Designing a nanobody against a Pseudomonas DUF7683 protein

A glutamate on a loop of the target is our landmark, because the nanobody we start from gathers much of its CDR2 around it. The target is a DUF7683 domain-containing protein from Pseudomonas. Every structure and binding effect we discuss comes from computation, with nothing measured.

Here is the target: MRYFLEAFDAETEFLVFEVEVPASFEKELTEIMGWNEEQFGFEGYDLNEQKLSLIERLIGKRLADPRYTFQLTCNL

And here is the starting nanobody: QVQLVESGGGLVQAGGSLRLSCAASERSFSRYAIGWFRQAPGKEREFVAAITRLGKRTDYADSVKGRFTISRDNNKNTISLQMNSLKPEDTAVYYCAAVLRGTGDLAKDEYDHWGQGTQVTVSS

Backbone model:
Amino acid sequence: MRYFLEAFDAETEFLVFEVEVPASFEKELTEIMGWNEEQFGFEGYDLNEQKLSLIERLIGKRLADPRYTFQLTCNL
Amino acid sequence: QVQLVESGGGLVQAGGSLRLSCAASERSFSRYAIGWFRQAPGKEREFVAAITRLGKRTDYADSVKGRFTISRDNNKNTISLQMNSLKPEDTAVYYCAAVLRGTGDLAKDEYDHWGQGTQVTVSS
Repeated sequence: MRYFLEAFDAETEFLVFEVEVPASFEKELTEIMGWNEEQFGFEGYDLNEQKLSLIERLIGKRLADPRYTFQLTCNL
Repeated sequence: QVQLVESGGGLVQAGGSLRLSCAASERSFSRYAIGWFRQAPGKEREFVAAITRLGKRTDYADSVKGRFTISRDNNKNTISLQMNSLKPEDTAVYYCAAVLRGTGDLAKDEYDHWGQGTQVTVSS
């Protein structure tokens, strides 16, 4: 399973860029997202400010920007 | 792979209404902008309407403005096309389609995933 932070332009709402979250953080992602079941590999979850901040701290990157909205996506 | 399924087509009298729906086999398709296209026999597929992933922007072909309304409910994972004041020239197979990496021009974007289509027939 590959996980991505996907950034969508807040105005056009199209995907602009993505950052991979290393799969070694899968347990932390599960806790942050509150998942109770395995992911299938086609999911996209909208992130609020709190969840985005937690994932940013996890991967050591600052991505928050009012130009974007974010999803955490699951990809096979 | 996202798989799209259209529903709600049928036969209707001119001046009548239909509501088309687009659903995905996946749990959520809020990653995608969604468009409706139509193709009449012997004609090229044409753009009808589109909506961005959260619904902030919509676009319509001039021929359907004021008569058709696209909407989405991401909590129910559904996209709808309400078609009012239908005309015989609206007769076509209607397709929903999805795009992730668009150019911001919904009508001209290249859509990556397509449904099988649903027939709409408007009798005079």

Numbering runs sequentially along each chain, without an antibody scheme. Our landmark is target Glu13, held by binder Thr52, Leu54, Gly55 and Lys56. The site also offers the acidic Glu6, Glu11 and Asp46 and the hydrophobic Phe8, Phe14, Leu15 and Phe42. Each candidate mutates the best binder so far, the parent sequence, and is compared with it.

We begin with glutamate 26 to methionine in CDR1 and glycine 102 to valine in CDR3. In this candidate, the predicted bond with the target is far weaker than in the parent sequence. Glu26 originally rests against target Phe42, and Gly102 grazes target Phe14. The candidate cannot be placed reliably on the target. Valine may restrict a loop that needs glycine's flexibility, but either mutation could be responsible.

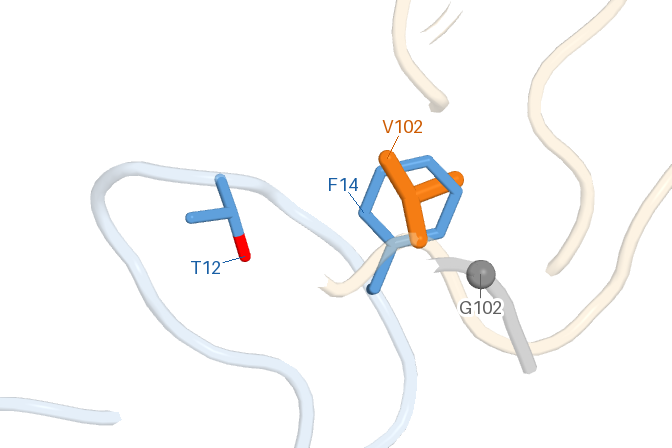
Glycine 102 to valine is overlaid on the parent's pose, with the old residue gray, the new one orange, and target Thr12 and Phe14 blue. In every panel, a dashed line is a polar contact in that particular model; the discussion ignores those that don't recur across predictions.

Under arginine 31 to valine, in CDR1, computed binding is far worse. The arginine forms a salt bridge with target Glu6, lies against Gly44 and Thr73, and hydrogen-bonds to Asn75. With valine, no trustworthy complex emerges. A short, uncharged side chain presumably cannot replace a long one that carries positive charge to an acidic strand.

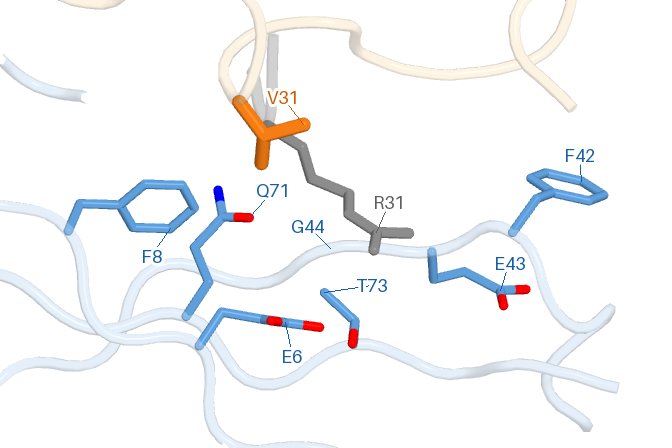
Arginine 31 to valine appears with target Glu6, Phe8, Gly44 and Thr73.

Now take leucine 100 to tyrosine with leucine 106 to isoleucine, both in CDR3. Relative to the parent sequence, this pair is predicted to bind worse. Leu100 sits against target Phe8 and Leu15 and bonds backbone to backbone with Leu15, while Leu106 meets target Phe14. The new arrangement is uncertain. These hydrophobic surfaces may prefer leucine's shape at one or both positions.

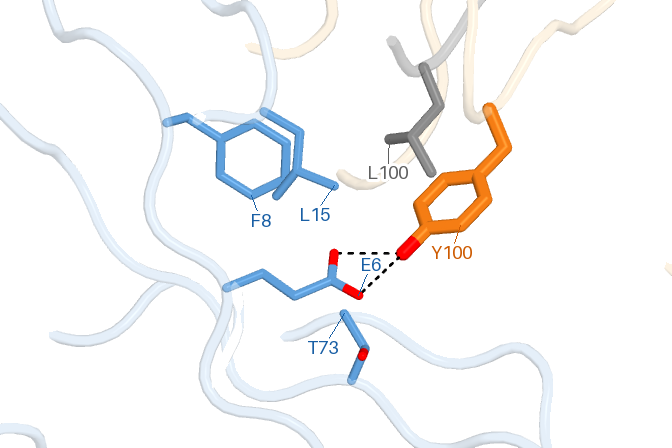
Leucine 100 to tyrosine is shown near target Phe8 and Leu15.

If the binder takes on serine 28 to aspartate, in CDR1, its engagement is expected to be enhanced. Serine only brushes target Phe42 and Gly44. Aspartate makes a backbone-to-backbone hydrogen bond with Phe42 and settles against Glu43, while binder Arg27 gives up its salt bridge to target Glu37 and its contact with Phe40. An acid beside a glutamate is no obvious charge match, so the benefit may lie in how the loop sits. This candidate becomes the parent sequence.

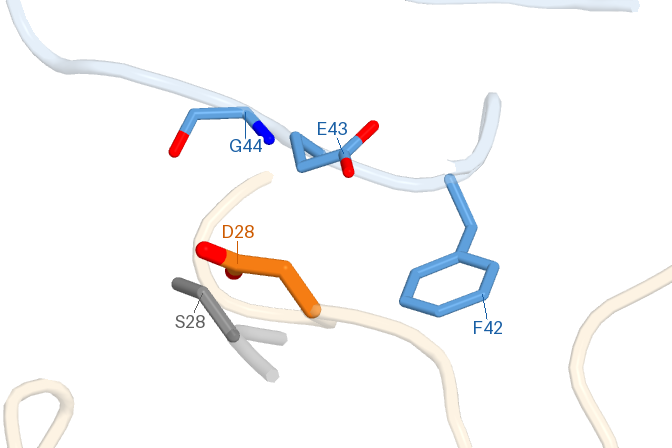
Serine 28 to aspartate is drawn with target Phe42, Glu43 and Gly44.

With aspartate 28 to lysine included, the binder is predicted to underperform the parent sequence. Lysine keeps the backbone bond to target Phe42, lies against Phe42, Glu43 and Thr73, and adds hydrogen bonds to Asn75 and the backbones of Gly41 and Cys74. Binder Arg101 gains a salt bridge to target Glu18, although binder Arg27 leaves Phe42. These richer contacts do not explain the decline, and Asp28 stays.

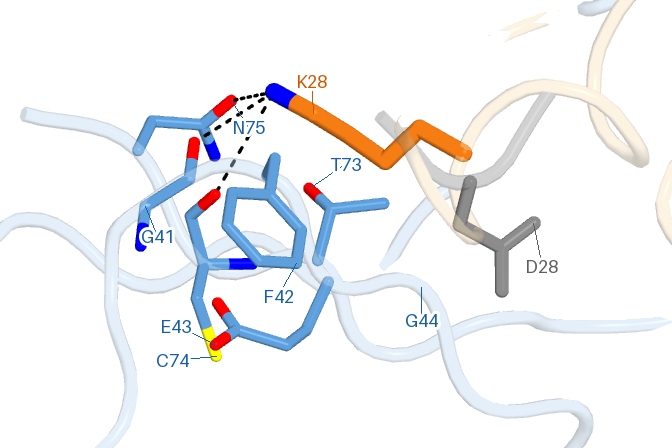
Aspartate 28 to lysine is shown among target Gly41, Phe42, Glu43, Thr73, Cys74 and Asn75.

Next come glutamate 26 to lysine and arginine 101 to histidine. In this candidate, the modelled bond is about as strong as in the parent sequence, which we keep. Position 26 skims target Phe42 with either charge. In CDR3, histidine retains arginine's contact with target Leu15 but drops its hydrogen bond to the Val16 backbone. That bond seems dispensable, unless the mutations offset each other.

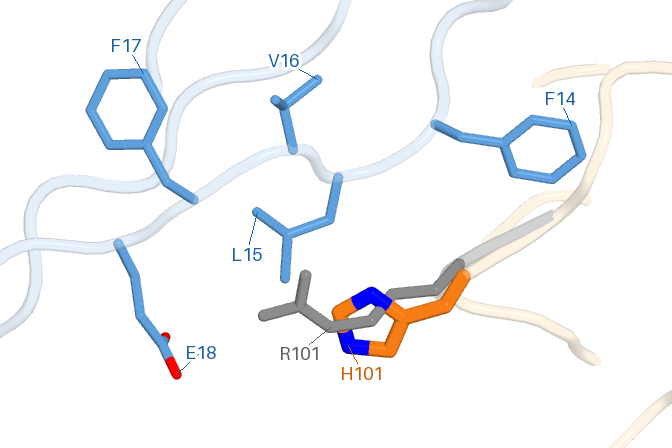
Arginine 101 to histidine appears beside target Leu15, Val16 and Glu18.

Under arginine 31 to leucine and glycine 55 to arginine, predicted binding is far worse. In the parent, Arg31 pairs with target Glu6 and leans on Phe8, and the Gly55 backbone bonds to target Glu13. The candidate finds no dependable placement. Leucine, like valine earlier, removes the charge at 31, though a bulky arginine could also disturb CDR2.

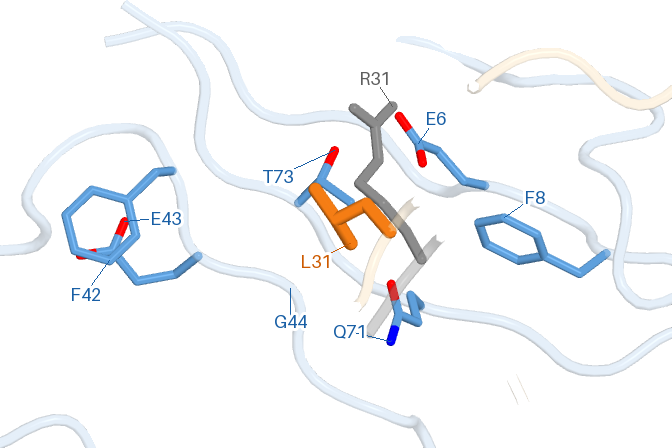
Arginine 31 to leucine is drawn with target Glu6, Phe8 and Thr73.

Consider arginine 101 to tyrosine alone. Relative to the parent sequence, it is computed to bind worse. Tyrosine stays against target Leu15 and loses the bond to the Val16 backbone. The histidine candidate loses that bond too without a clear cost, so the contacts leave this result unexplained.

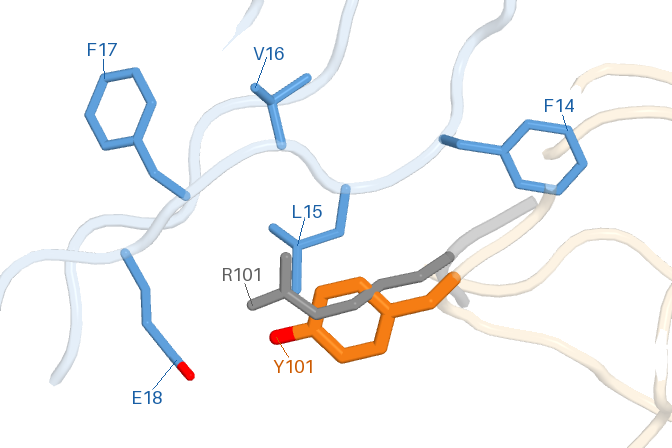
Arginine 101 to tyrosine is shown with target Leu15, Val16 and Glu18.

If CDR2 takes on leucine 54 to phenylalanine and lysine 56 to glutamine, engagement is expected to be severely impaired. Both original residues press against target Glu13 and bond to it through their backbones, and Lys56 also forms a salt bridge with target Glu11. There is no credible new complex to inspect. Losing that charge pair could matter, as could fitting a rigid ring beside Glu13.

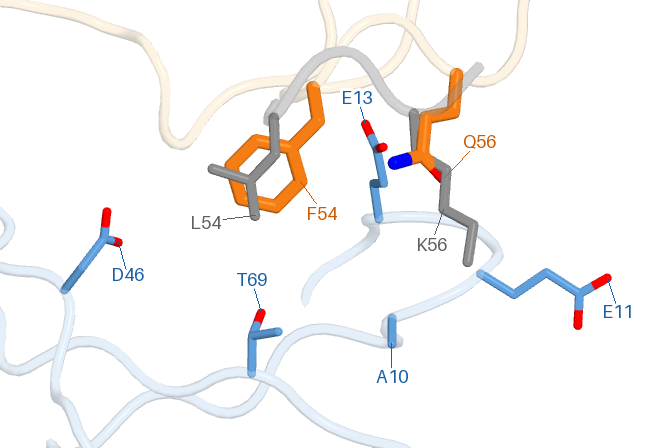
Leucine 54 to phenylalanine and lysine 56 to glutamine appear with target Glu11, Glu13, Asp46 and Thr69.

With serine 30 to leucine and glycine 104 to tyrosine included, the binder is predicted to fall far behind the parent sequence. Ser30 in CDR1 hydrogen-bonds to target Gln71, and Gly104 in CDR3 lightly touches target Phe14. How the candidate would sit is unresolved. Both mutations add bulk, and leucine has no hydroxyl, so crowding and a lost polar contact are both plausible.

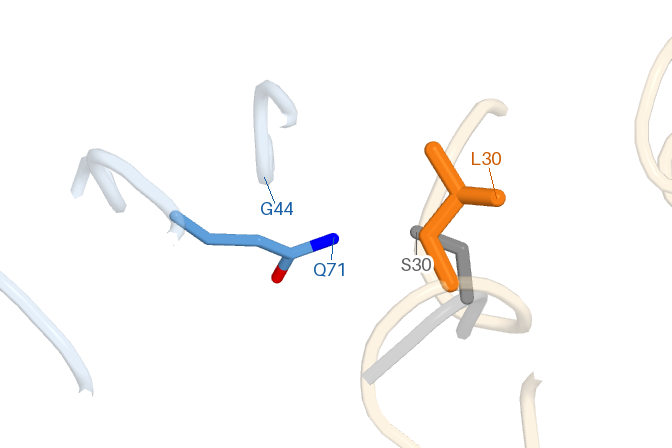
Serine 30 to leucine is drawn beside target Gly44 and Gln71.

In the arginine 27 to glycine candidate, the computed bond is roughly as strong as in the parent sequence. This CDR1 arginine bonds to the backbone of target Gly41 and rests on Phe42, which glycine hardly reaches. Binder Asp28 also loses its backbone bond to Phe42 and its contact with Glu43, suggesting that those contacts alone do not account for aspartate's advantage. We keep Arg27.

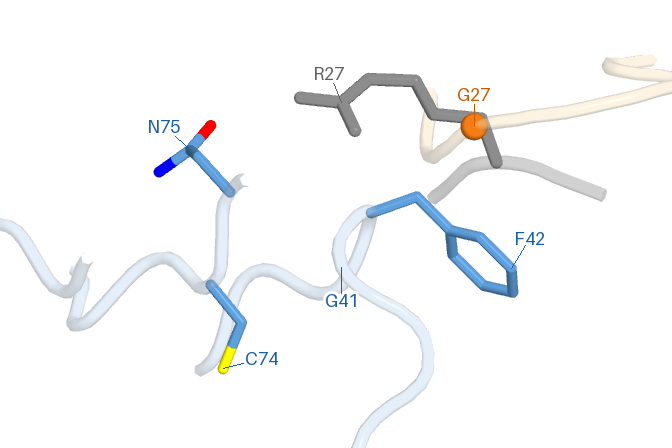
Arginine 27 to glycine is shown with target Gly41, Phe42, Cys74 and Asn75.

Under glutamate 26 to glycine and valine 99 to alanine, predicted binding is better. Before and after, position 26 only grazes target Phe42, and position 99 in CDR3 only grazes Phe14. The differences appear elsewhere: binder Arg101 trades its bond to target Val16 for a salt bridge with Glu18, and binder Asp109 comes against target Phe14. Smaller residues may let the loops settle differently, but we cannot credit either one separately. Both are carried forward.

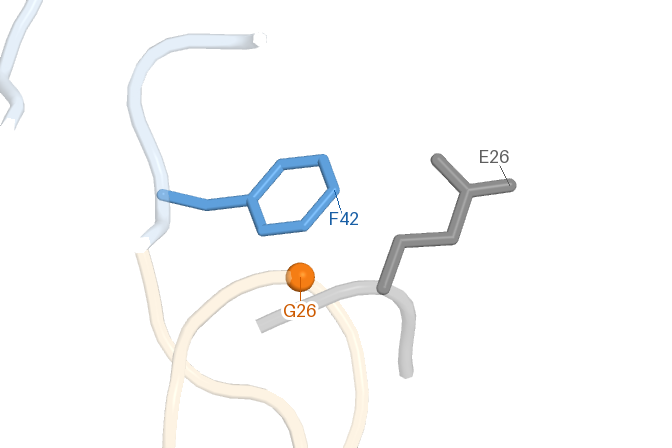
Glutamate 26 to glycine appears next to target Phe42.

Now we pair aspartate 28 to tryptophan with serine 30 to asparagine. Relative to the parent sequence, this candidate is expected to bind worse. Tryptophan lies on target Phe42 and Glu43 but lacks aspartate's backbone bond to Phe42 and its contact with Gly44. Asparagine keeps the bond to target Gln71 and adds one to Asp46. Binder Arg27 shifts from target Phe42 and Asn75 to Tyr45, and binder Leu100 gains contact with Phe8. The rearrangement of CDR1 may cost more than the new contacts return.

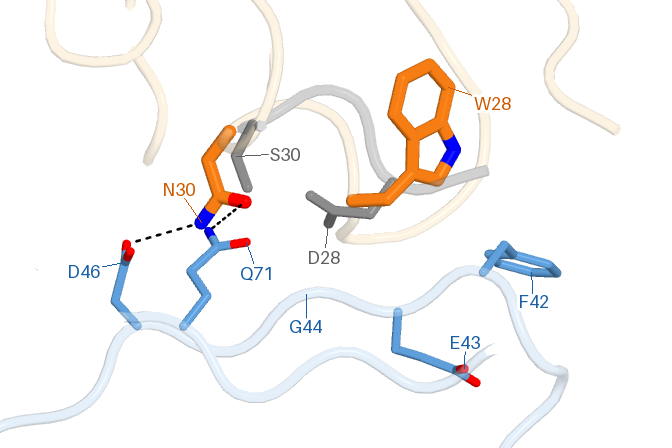
Aspartate 28 to tryptophan and serine 30 to asparagine are drawn with target Phe42, Glu43, Asp46 and Gln71.

If CDR3 takes on arginine 101 to tyrosine and aspartate 109 to threonine, modelled engagement is enhanced. Tyrosine keeps the contact with target Leu15 while giving up the Glu18 salt bridge, and threonine replaces aspartate against target Phe14. A neutral side chain with a methyl group may suit that ring better than a carboxylate does. Tyrosine alone fares worse in the earlier background, but positions 26 and 99 also differ now, so threonine's contribution is not isolated. The pair enters the parent sequence.

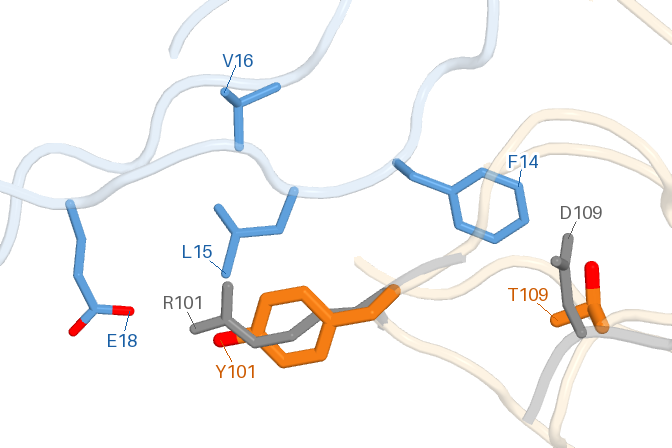
Arginine 101 to tyrosine and aspartate 109 to threonine are shown with target Phe14, Leu15 and Glu18.

With arginine 53 to tyrosine and leucine 106 to threonine included, the binder is predicted to underperform the parent sequence by a wide margin. Arg53 in CDR2 lies on target Phe8, forms a salt bridge with Asp46 and hydrogen-bonds to Thr69, while Leu106 rests on target Phe14. No reliable binding geometry remains. Tyrosine lacks the charge and threonine offers less hydrophobic surface, and either loss could be costly.

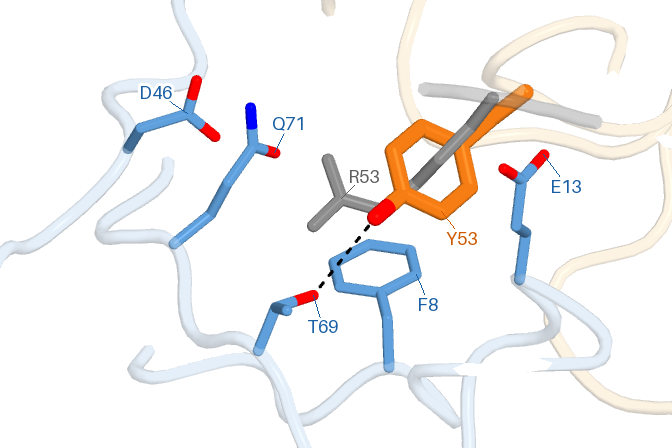
Arginine 53 to tyrosine appears among target Phe8, Glu13, Asp46 and Thr69.

Take arginine 57 to serine in CDR2 and threonine 103 to isoleucine in CDR3. In this candidate, the predicted bond is far weaker than in the parent sequence. Arg57 only just reaches target Glu11 and Thr12, and Thr103 is similarly marginal at Thr12 and Phe14, yet the candidate cannot be positioned with confidence. Such light contacts do not explain so large an effect.

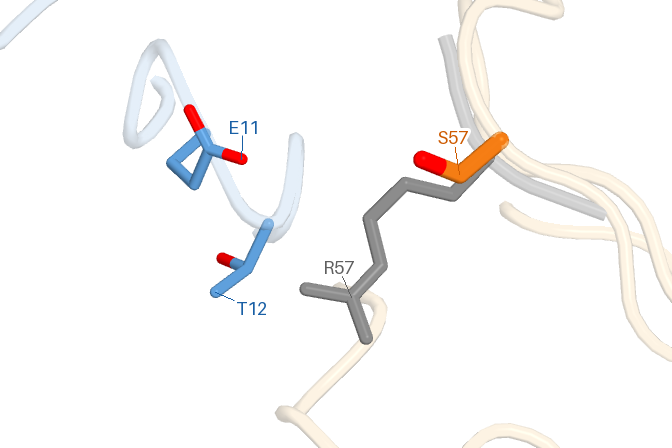
Arginine 57 to serine is overlaid on the parent's pose near target Glu11 and Thr12.

Under threonine 103 to serine, computed binding is essentially unaffected. Serine keeps the hydroxyl and the glancing contact with target Thr12 and Phe14, so threonine's methyl group appears to matter little. Binder Arg31 gains a salt bridge to target Glu18 without evident benefit, and the parent sequence stands.

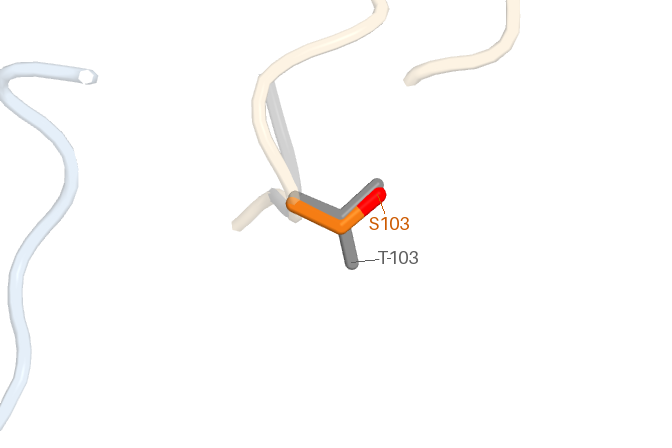
Threonine 103 to serine is shown with no target residue close enough to draw.

The best design overall therefore carries glutamate 26 to glycine, serine 28 to aspartate, valine 99 to alanine, arginine 101 to tyrosine and aspartate 109 to threonine. It is predicted to bind far better than the starting nanobody, with a confidently modelled interface.

Here is its sequence: QVQLVESGGGLVQAGGSLRLSCAASGRDFSRYAIGWFRQAPGKEREFVAAITRLGKRTDYADSVKGRFTISRDNNKNTISLQMNSLKPEDTAVYYCAAALYGTGDLAKTEYDHWGQGTQVTVSS

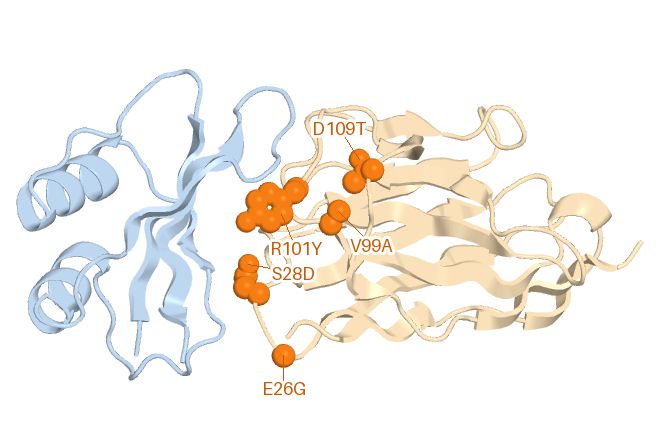
The whole final complex shows the target in pale blue and the binder in pale orange, with side chains that differ from the start as orange spheres.

So what does this target want? The predictions favor long, positive side chains facing its acids: binder Arg31 at target Glu6, Arg53 at Asp46 and Lys56 at Glu11. The evidence is most direct for Arg31, the only one mutated alone. They also favor keeping the CDR2 backbone around target Glu13, a small polar Ser30 at target Gln71, and hydrophobic cover from binder Leu100 on target Leu15 and Leu106 on Phe14.

Around that core, the predictions prefer aspartate at binder position 28, the small Gly26 and Ala99 together, and the neutral Tyr101 and Thr109 together. They argue against valine at 31, lysine at 28, and combinations that strip the core's charges or add bulk at 30, 55, 102 or 104. Even lightly touching positions such as 57 and 103 call for care, and extra contacts alone are no guarantee of better predicted binding.